Q: A methionine on one of the target's helices is surrounded by binder side chains. The target is a bacterial ligand-binding SRPBCC domain-containing protein: MKIYHLHKKQNLPISLDIAWDFLSDPKNLKTITPDYMGFHILSGADREMFEGQIIQYIVTPLLGIKTKWVTEITHIKDKEYFVDEQRFGPYALWHHKHFLKAIEGGVEMEDIVDYKIPMGILGQMVHPILVKPKLQEIFDYRTKKLEELFGKY

The starting design is a 69-residue minibinder: MSLSEKIDDYLYEIYEFLLDNKEKLGVSEEDIEKFYKNLLKYFREKTSDSEEALIKAKALLEFVEKAAQ

Folding the sequences together gives this model.
Amino acid sequence: MKIYHLHKKQNLPISLDIAWDFLSDPKNLKTITPDYMGFHILSGADREMFEGQIIQYIVTPLLGIKTKWVTEITHIKDKEYFVDEQRFGPYALWHHKHFLKAIEGGVEMEDIVDYKIPMGILGQMVHPILVKPKLQEIFDYRTKKLEELFGKY
Amino acid sequence: MSLSEKIDDYLYEIYEFLLDNKEKLGVSEEDIEKFYKNLLKYFREKTSDSEEALIKAKALLEFVEKAAQ
Repeated sequence: MKIYHLHKKQNLPISLDIAWDFLSDPKNLKTITPDYMGFHILSGADREMFEGQIIQYIVTPLLGIKTKWVTEITHIKDKEYFVDEQRFGPYALWHHKHFLKAIEGGVEMEDIVDYKIPMGILGQMVHPILVKPKLQEIFDYRTKKLEELFGKY
Repeated sequence: MSLSEKIDDYLYEIYEFLLDNKEKLGVSEEDIEKFYKNLLKYFREKTSDSEEALIKAKALLEFVEKAAQ
């Protein structure tokens, strides 16, 4: 069983409060997700984030396969971090920690994703060629879009 | 031969290689079939940049062959 890790940091020239309000609203995920993902919220996004919140989407995240993704917001420490976990979806495991920290002149955002690909050894074969580069591309898009919205640090 | 046809050839080689080595890899013919169908769908949806897709298909075949070592 192979668990993979993705770790990204980004600084933005905005307050912690502005960054938190943006990231904690699931409607903003579409804004920072590439169009080719076909991101579409089905339910659960019409209230303020809370522990135990279930959010459902349609996305195309793995091997080009359109699928339903069910996320639970499992942990929240106001303006410090939150965790989303896949309950049903294309990964065997998806656990995403979002950290925010006030810094001089702005905020530091940190994303830590732990994930596992389905299909056992066949899934592991595609990870370095098809999955890891795609996830990197998606998070690079997120970085660029956040800079467009909020400026470069 | 078109880039699309070259890509399909690499994907089929992956499929045949996996079938030939399924016992060694501990995978079923059913799982190999699903995997192959998913690869076909993936590369058909990404053919707008056919040169990059060709490079990825070739790299995947090489990686799969090494993984069966």

What kind of site is this?

A: A mostly hydrophobic one. That methionine, target M125, lies in a helical stretch with L122, V126, I129 and L130, while target loops supply L63, I65 and M119. All structures and binding outcomes here are computed predictions, not measurements.

Q: The first round swaps binder Y42, which rests on target L63, G64 and L130 from helix 2. True or false: Y42T binds less tightly than the parent sequence, meaning the best design so far.

A: True, it is predicted to bind less tightly. No reliable pose emerges, so threonine may be too small to span that patch.

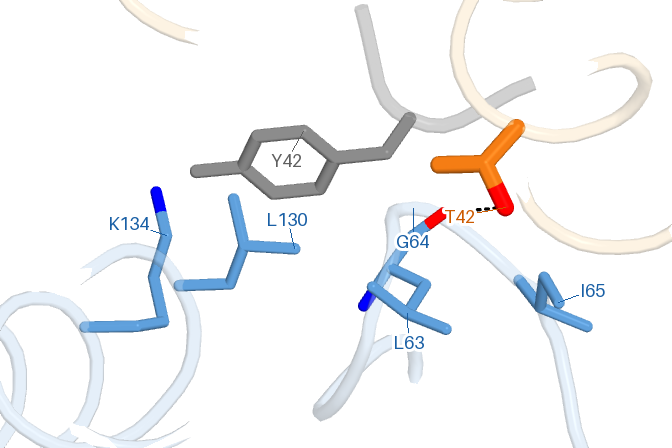
Y42T near target L63, G64, I65, L130 and K134, with the old side chain gray, the new one orange and target residues blue. Dashes in these pictures mark polar contacts in a single prediction; only those that persist from model to model count as bonds in the text.

Q: A67, on binder helix 3, only grazes target M125. I'm deciding whether to order A67F. Does it bind better or worse?

A: Better; predicted binding improves, and A67F joins the parent sequence. The ring lies against target I121, Q124 and M125, probably burying surface that alanine leaves exposed. Meanwhile binder N38 leaves target I65, and binder K56 moves away from target L130 and K134.

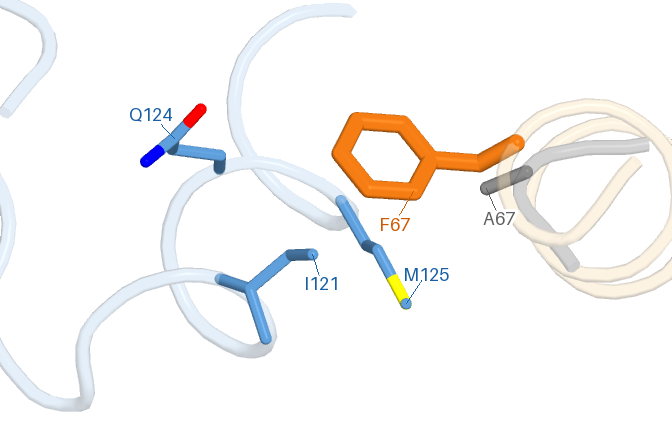
A67F with target I121, Q124 and M125.

Q: Binder E13, on helix 1, has no lasting target contact. I'm curious whether E13A leaves the target bound more firmly.

A: No, about as firmly in the prediction, so it isn't kept. Alanine makes no contact either, though binder K56 and A59 pick up target L130 and I129, respectively.

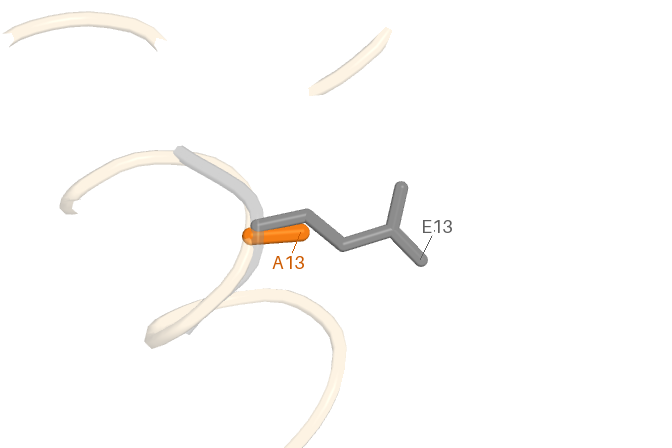
E13A, with no target residue nearby.

Q: Binder L25, on helix 1, leans on target M125. Would L25K strengthen the grip?

A: No, modelled binding stays roughly where it was, and leucine remains. The binder sits differently, with lysine skimming target L130 and P133, so this says little about tolerating charge beside target M125.

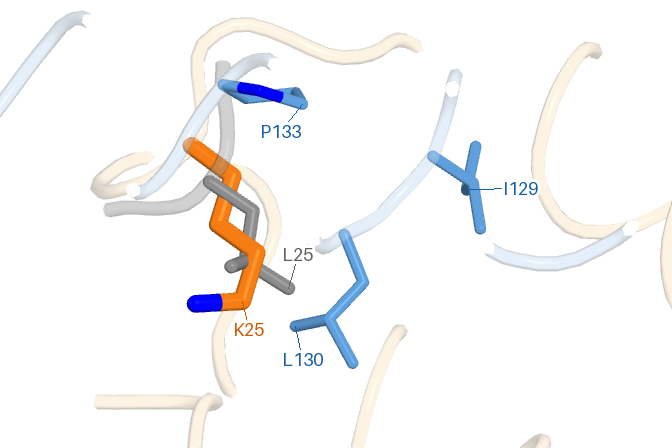
L25K with target I129, L130 and P133, the old binder overlaid on the new pose.

Q: D31, on binder helix 2, brushes target M119 and L122. True or false: D31L binds less tightly.

A: False; predicted binding is roughly equal, and the parent sequence stands. Leucine settles against both residues, so the contacts don't explain the lack of gain.

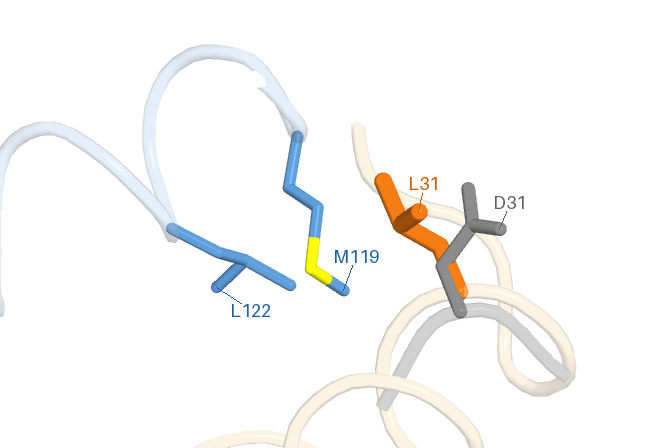
D31L with target M119 and L122.

Q: Binder F67 covers target I121, Q124 and M125. If I order F67L, should I expect better or worse binding?

A: Worse; computed binding drops. There is no dependable pose to inspect, but leucine plausibly covers less than the ring does.

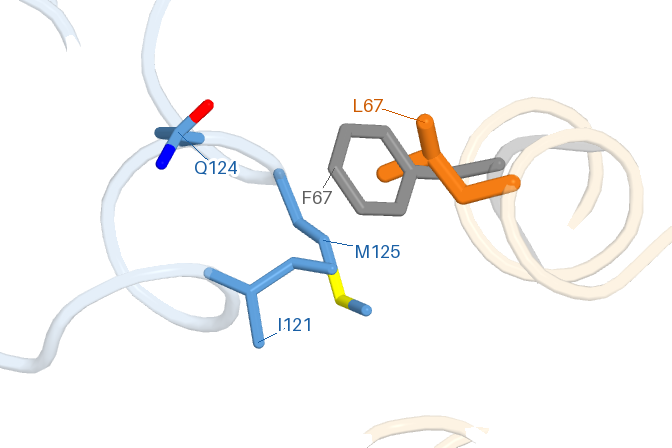
F67L with target I121, Q124 and M125.

Q: Binder F63, on helix 3, presses on target M125 and P128. I wonder whether F63N holds the target more firmly.

A: Yes, far more firmly by prediction, and it is carried forward. Asparagine hydrogen-bonds to the backbone of target M125, while binder K56 gains target L130 and binder A59 gains target I129. The smaller, polar side chain may both anchor helix 3 and let it seat better.

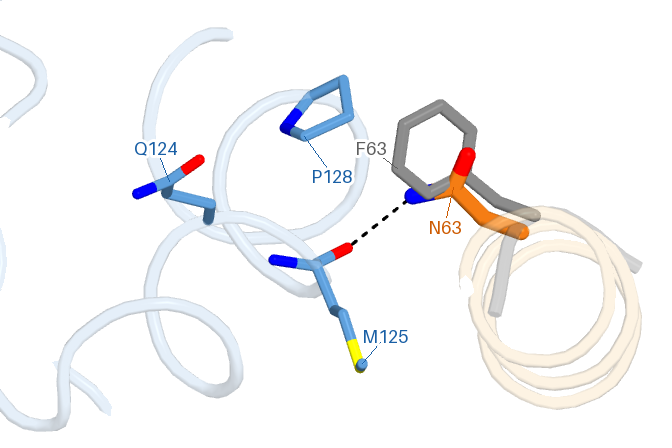
F63N with target Q124, M125 and P128.

Q: S48 sits in a binder loop without steadily touching the target. Would S48A tighten the grip?

A: No, expected binding hardly moves, so serine stays. Alanine doesn't engage the target either.

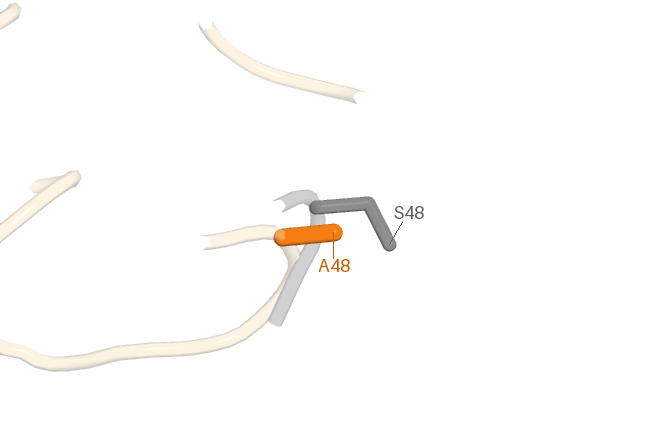
S48A, with no target residue in range.

Q: Binder N63 now has that bond to target M125. True or false: N63L binds less tightly.

A: True, less tightly as modelled. Leucine meets target P128, but its side chain cannot hydrogen-bond, and binder A59 and L60 both lose target I129. That suggests the polar link matters more here than hydrophobic bulk.

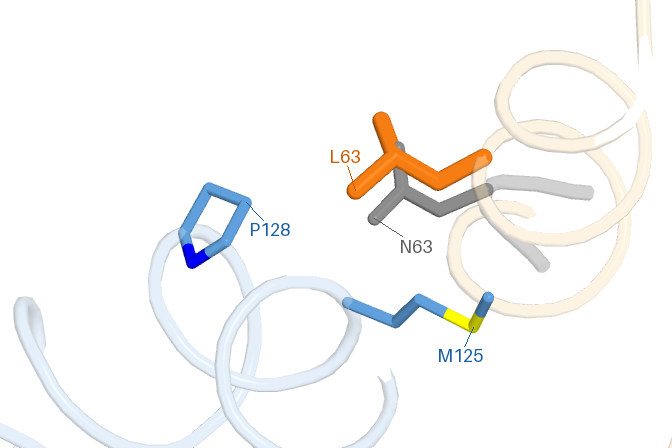
N63L with target M125 and P128.

Q: Binder F35, on helix 2, nestles against target M119, L122 and V126, and binder F67 against target I121, Q124 and M125. Is F35A+F67L a better or worse variant to order?

A: Far worse; predicted binding drops sharply. Alanine scarcely reaches target M119 and L122, leucine retains only target M125, and binder F43 loses target L130. Lost hydrophobic burial is the likely cause, though F35A's own effect isn't isolated.

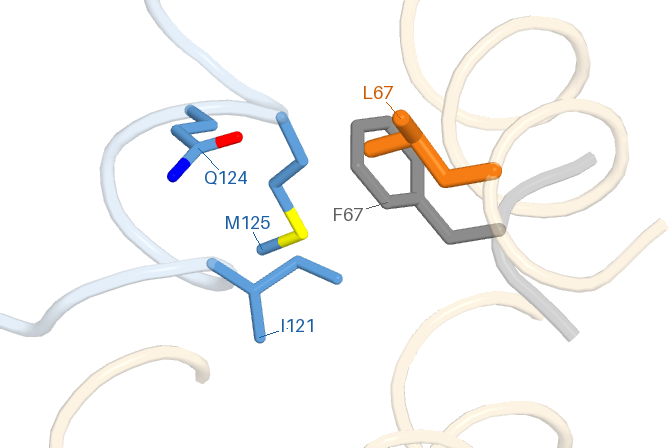
F67L with target I121, Q124 and M125.

Q: K41, on binder helix 2, lies against target I65, and binder F67 still covers its patch around target M125. I'm curious whether K41Y+F67L binds more firmly.

A: No, much less firmly in the prediction. Tyrosine keeps target I65, while leucine holds target I121 and M125 but misses Q124. Binder L25 also loses target M125, though binder L60 gains target L130. The missing ring at 67 probably contributes; K41Y's share is unclear.

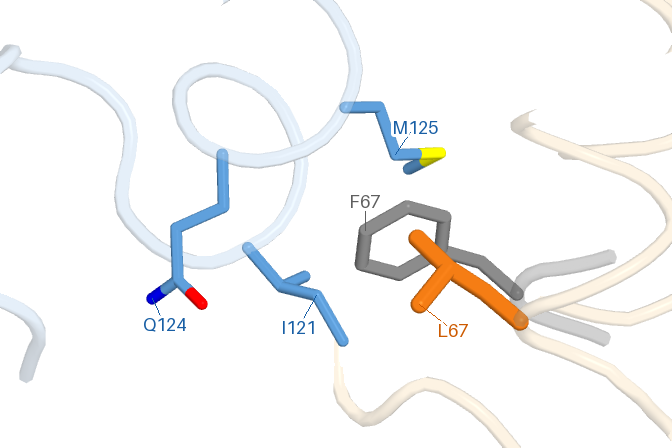
F67L beside target I121, Q124 and M125.

Q: Would F35I+N63G strengthen the grip? It replaces the ring on target M119, L122 and V126, and the amide bonded to target M125.

A: No, it greatly weakens the predicted grip. No trustworthy pose results. Isoleucine is smaller, and glycine lacks the amide and tends to loosen helices, so either swap could be responsible.

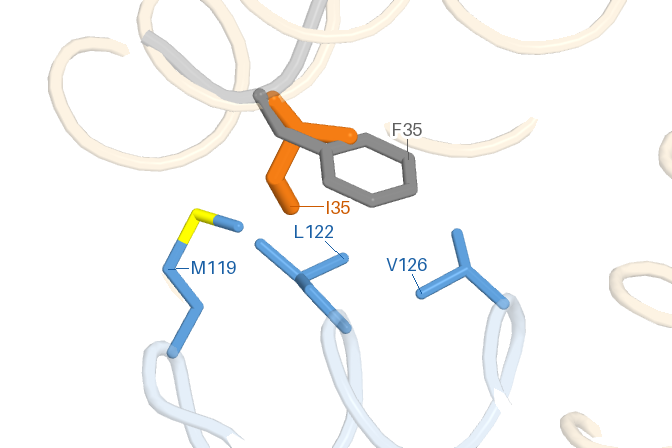
F35I with target M119, L122 and V126, the variant overlaid on the earlier pose.

Q: Binder D31 now just brushes target L122, and binder Y42 rests on target L63 and L130. True or false: D31Y+Y42I binds less tightly.

A: True, computed binding is weaker. Yet the new tyrosine hydrogen-bonds to the target backbone at M119 and G120 and lies against target M119 and L122. Isoleucine touches target L63 and I65 but loses L130, and binder K56 nears the similarly charged target K134. Those costs may outweigh the new bonds.

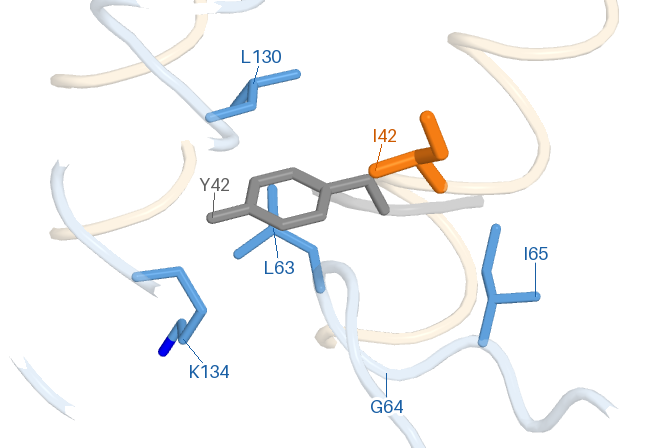
Y42I with target L63, G64, I65, L130 and K134.

Q: Binder E65, on helix 3, makes no stable contact. Before I order E65K, is it better or worse?

A: Neither, it's predicted to be about the same and isn't adopted. Lysine also finds no partner on the target.

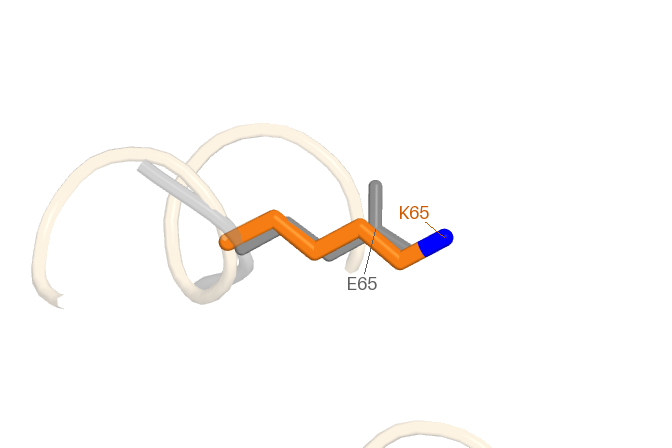
E65K, with no target residue close by.

Q: On binder helix 2, N38 grazes target M119, and K46 sits near the positive target K134. I'd like to know whether N38I+K46D holds the target more firmly.

A: Yes, more firmly as modelled, and both swaps enter the parent sequence. Isoleucine tucks against target L63, I65 and M119, while aspartate has no steady contact. Added hydrophobic burial, relief of charge repulsion or both could explain it.

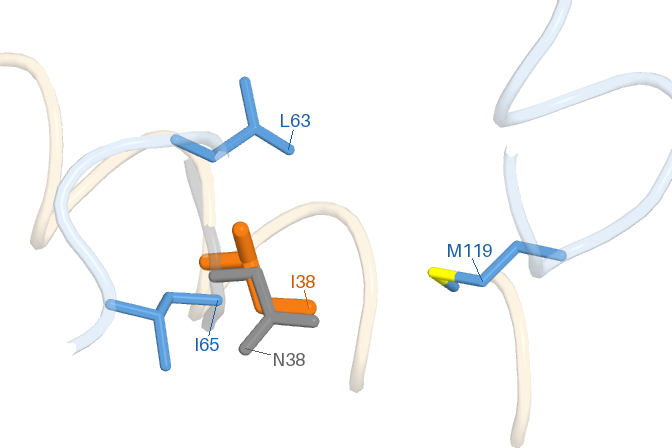
N38I with target L63, I65 and M119.

Q: Binder D9 and D20, on helix 1, lie outside the interface. Would D9E+D20E strengthen the grip?

A: No, predicted binding stays about level, and neither is kept. Both glutamates preserve the charge and remain uninvolved.

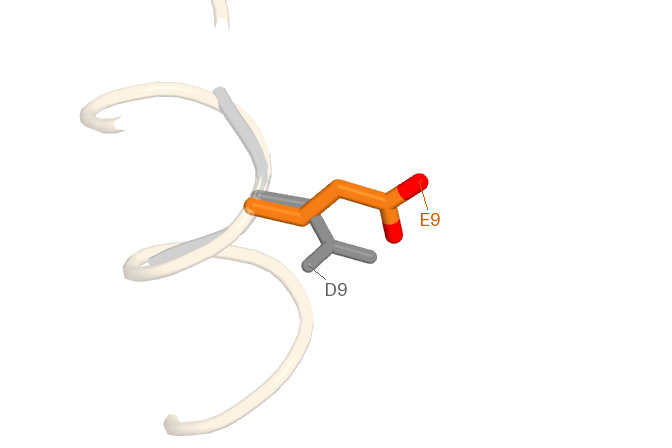
D9E, with no target residue nearby.

Q: True or false: D20E alone, at that same noncontacting position, binds less tightly.

A: False; modelled binding is roughly equal, so aspartate stays. Glutamate gains no contact, although binder K34 now meets target M119.

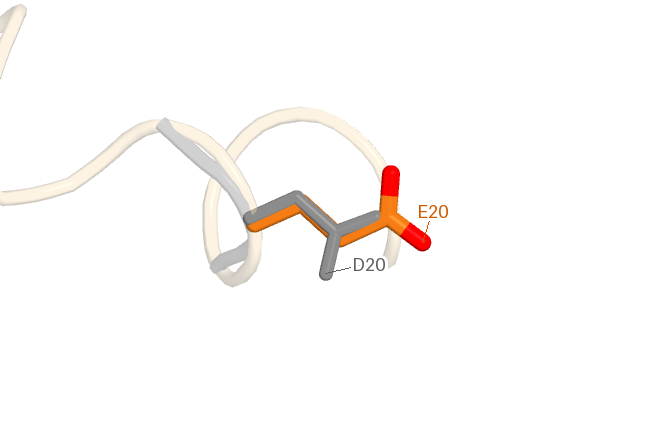
D20E, with no target residue in range.

Q: Binder D8, also on helix 1, has no regular target partner. Would D8E be better or worse to order?

A: Neither; expected binding is about the same, and the parent sequence is unchanged. The longer side chain still doesn't engage the target.

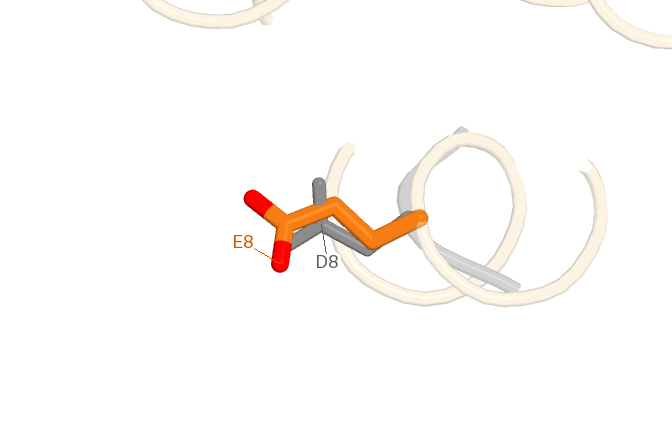
D8E, with no target residue close by.

Q: Binder L39, on helix 2, lightly touches target V126 and L130, and binder N63 bonds to target M125. I'm curious whether L39A+N63T binds more firmly.

A: No, less firmly by prediction. Alanine falls out of contact, threonine touches target M125 without the backbone bond, and binder F35 loses target M119. The missing bond fits the N63L result, but L39A may also matter.

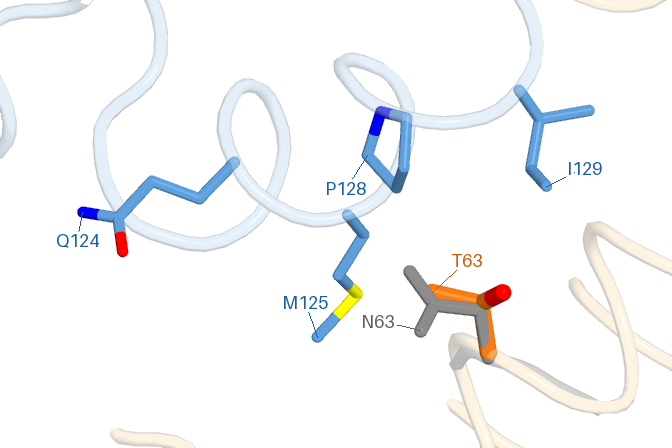
N63T with target Q124, M125, P128 and I129.

Q: Which design comes out best overall?

A: A67F+F63N+N38I+K46D, which has a confidently modelled interface and is predicted to bind far better than the start: MSLSEKIDDYLYEIYEFLLDNKEKLGVSEEDIEKFYKILLKYFREDTSDSEEALIKAKALLENVEKFAQ

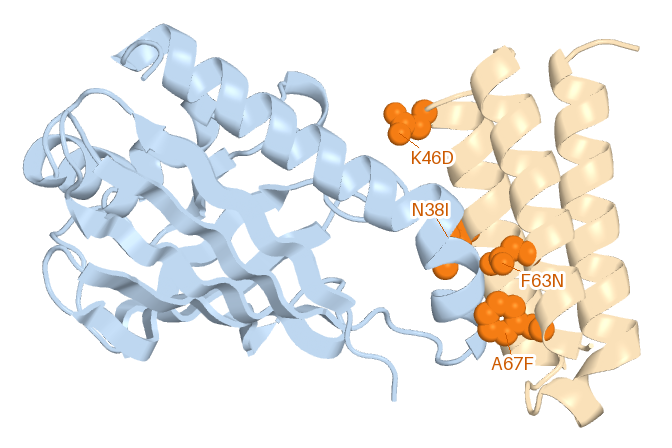
The final complex, with the target pale blue, the binder pale orange and the side chains changed from the start as orange spheres.

Q: What does this target want from a binder?

A: The predictions favor broad hydrophobic coverage with a well-placed polar anchor. On binder helix 3, that means an aromatic F67 over target I121, Q124 and M125, and N63 bonding to the backbone of target M125. On helix 2, they favor the rings of F35 and Y42, although F35 changes only in paired swaps. They also favor hydrophobic I38 against the target loops, together with replacing binder K46 near target K134. Binder L18, L25, V27, F43, K56, A59, L60 and V64 complete the contact surface.

The predictions argue against shrinking the rings at binder positions 35, 42 and 67, or putting a bulky hydrophobic side chain at 63. Swaps away from the interface make little predicted difference, and added contact, as at binder position 31, does not guarantee a gain.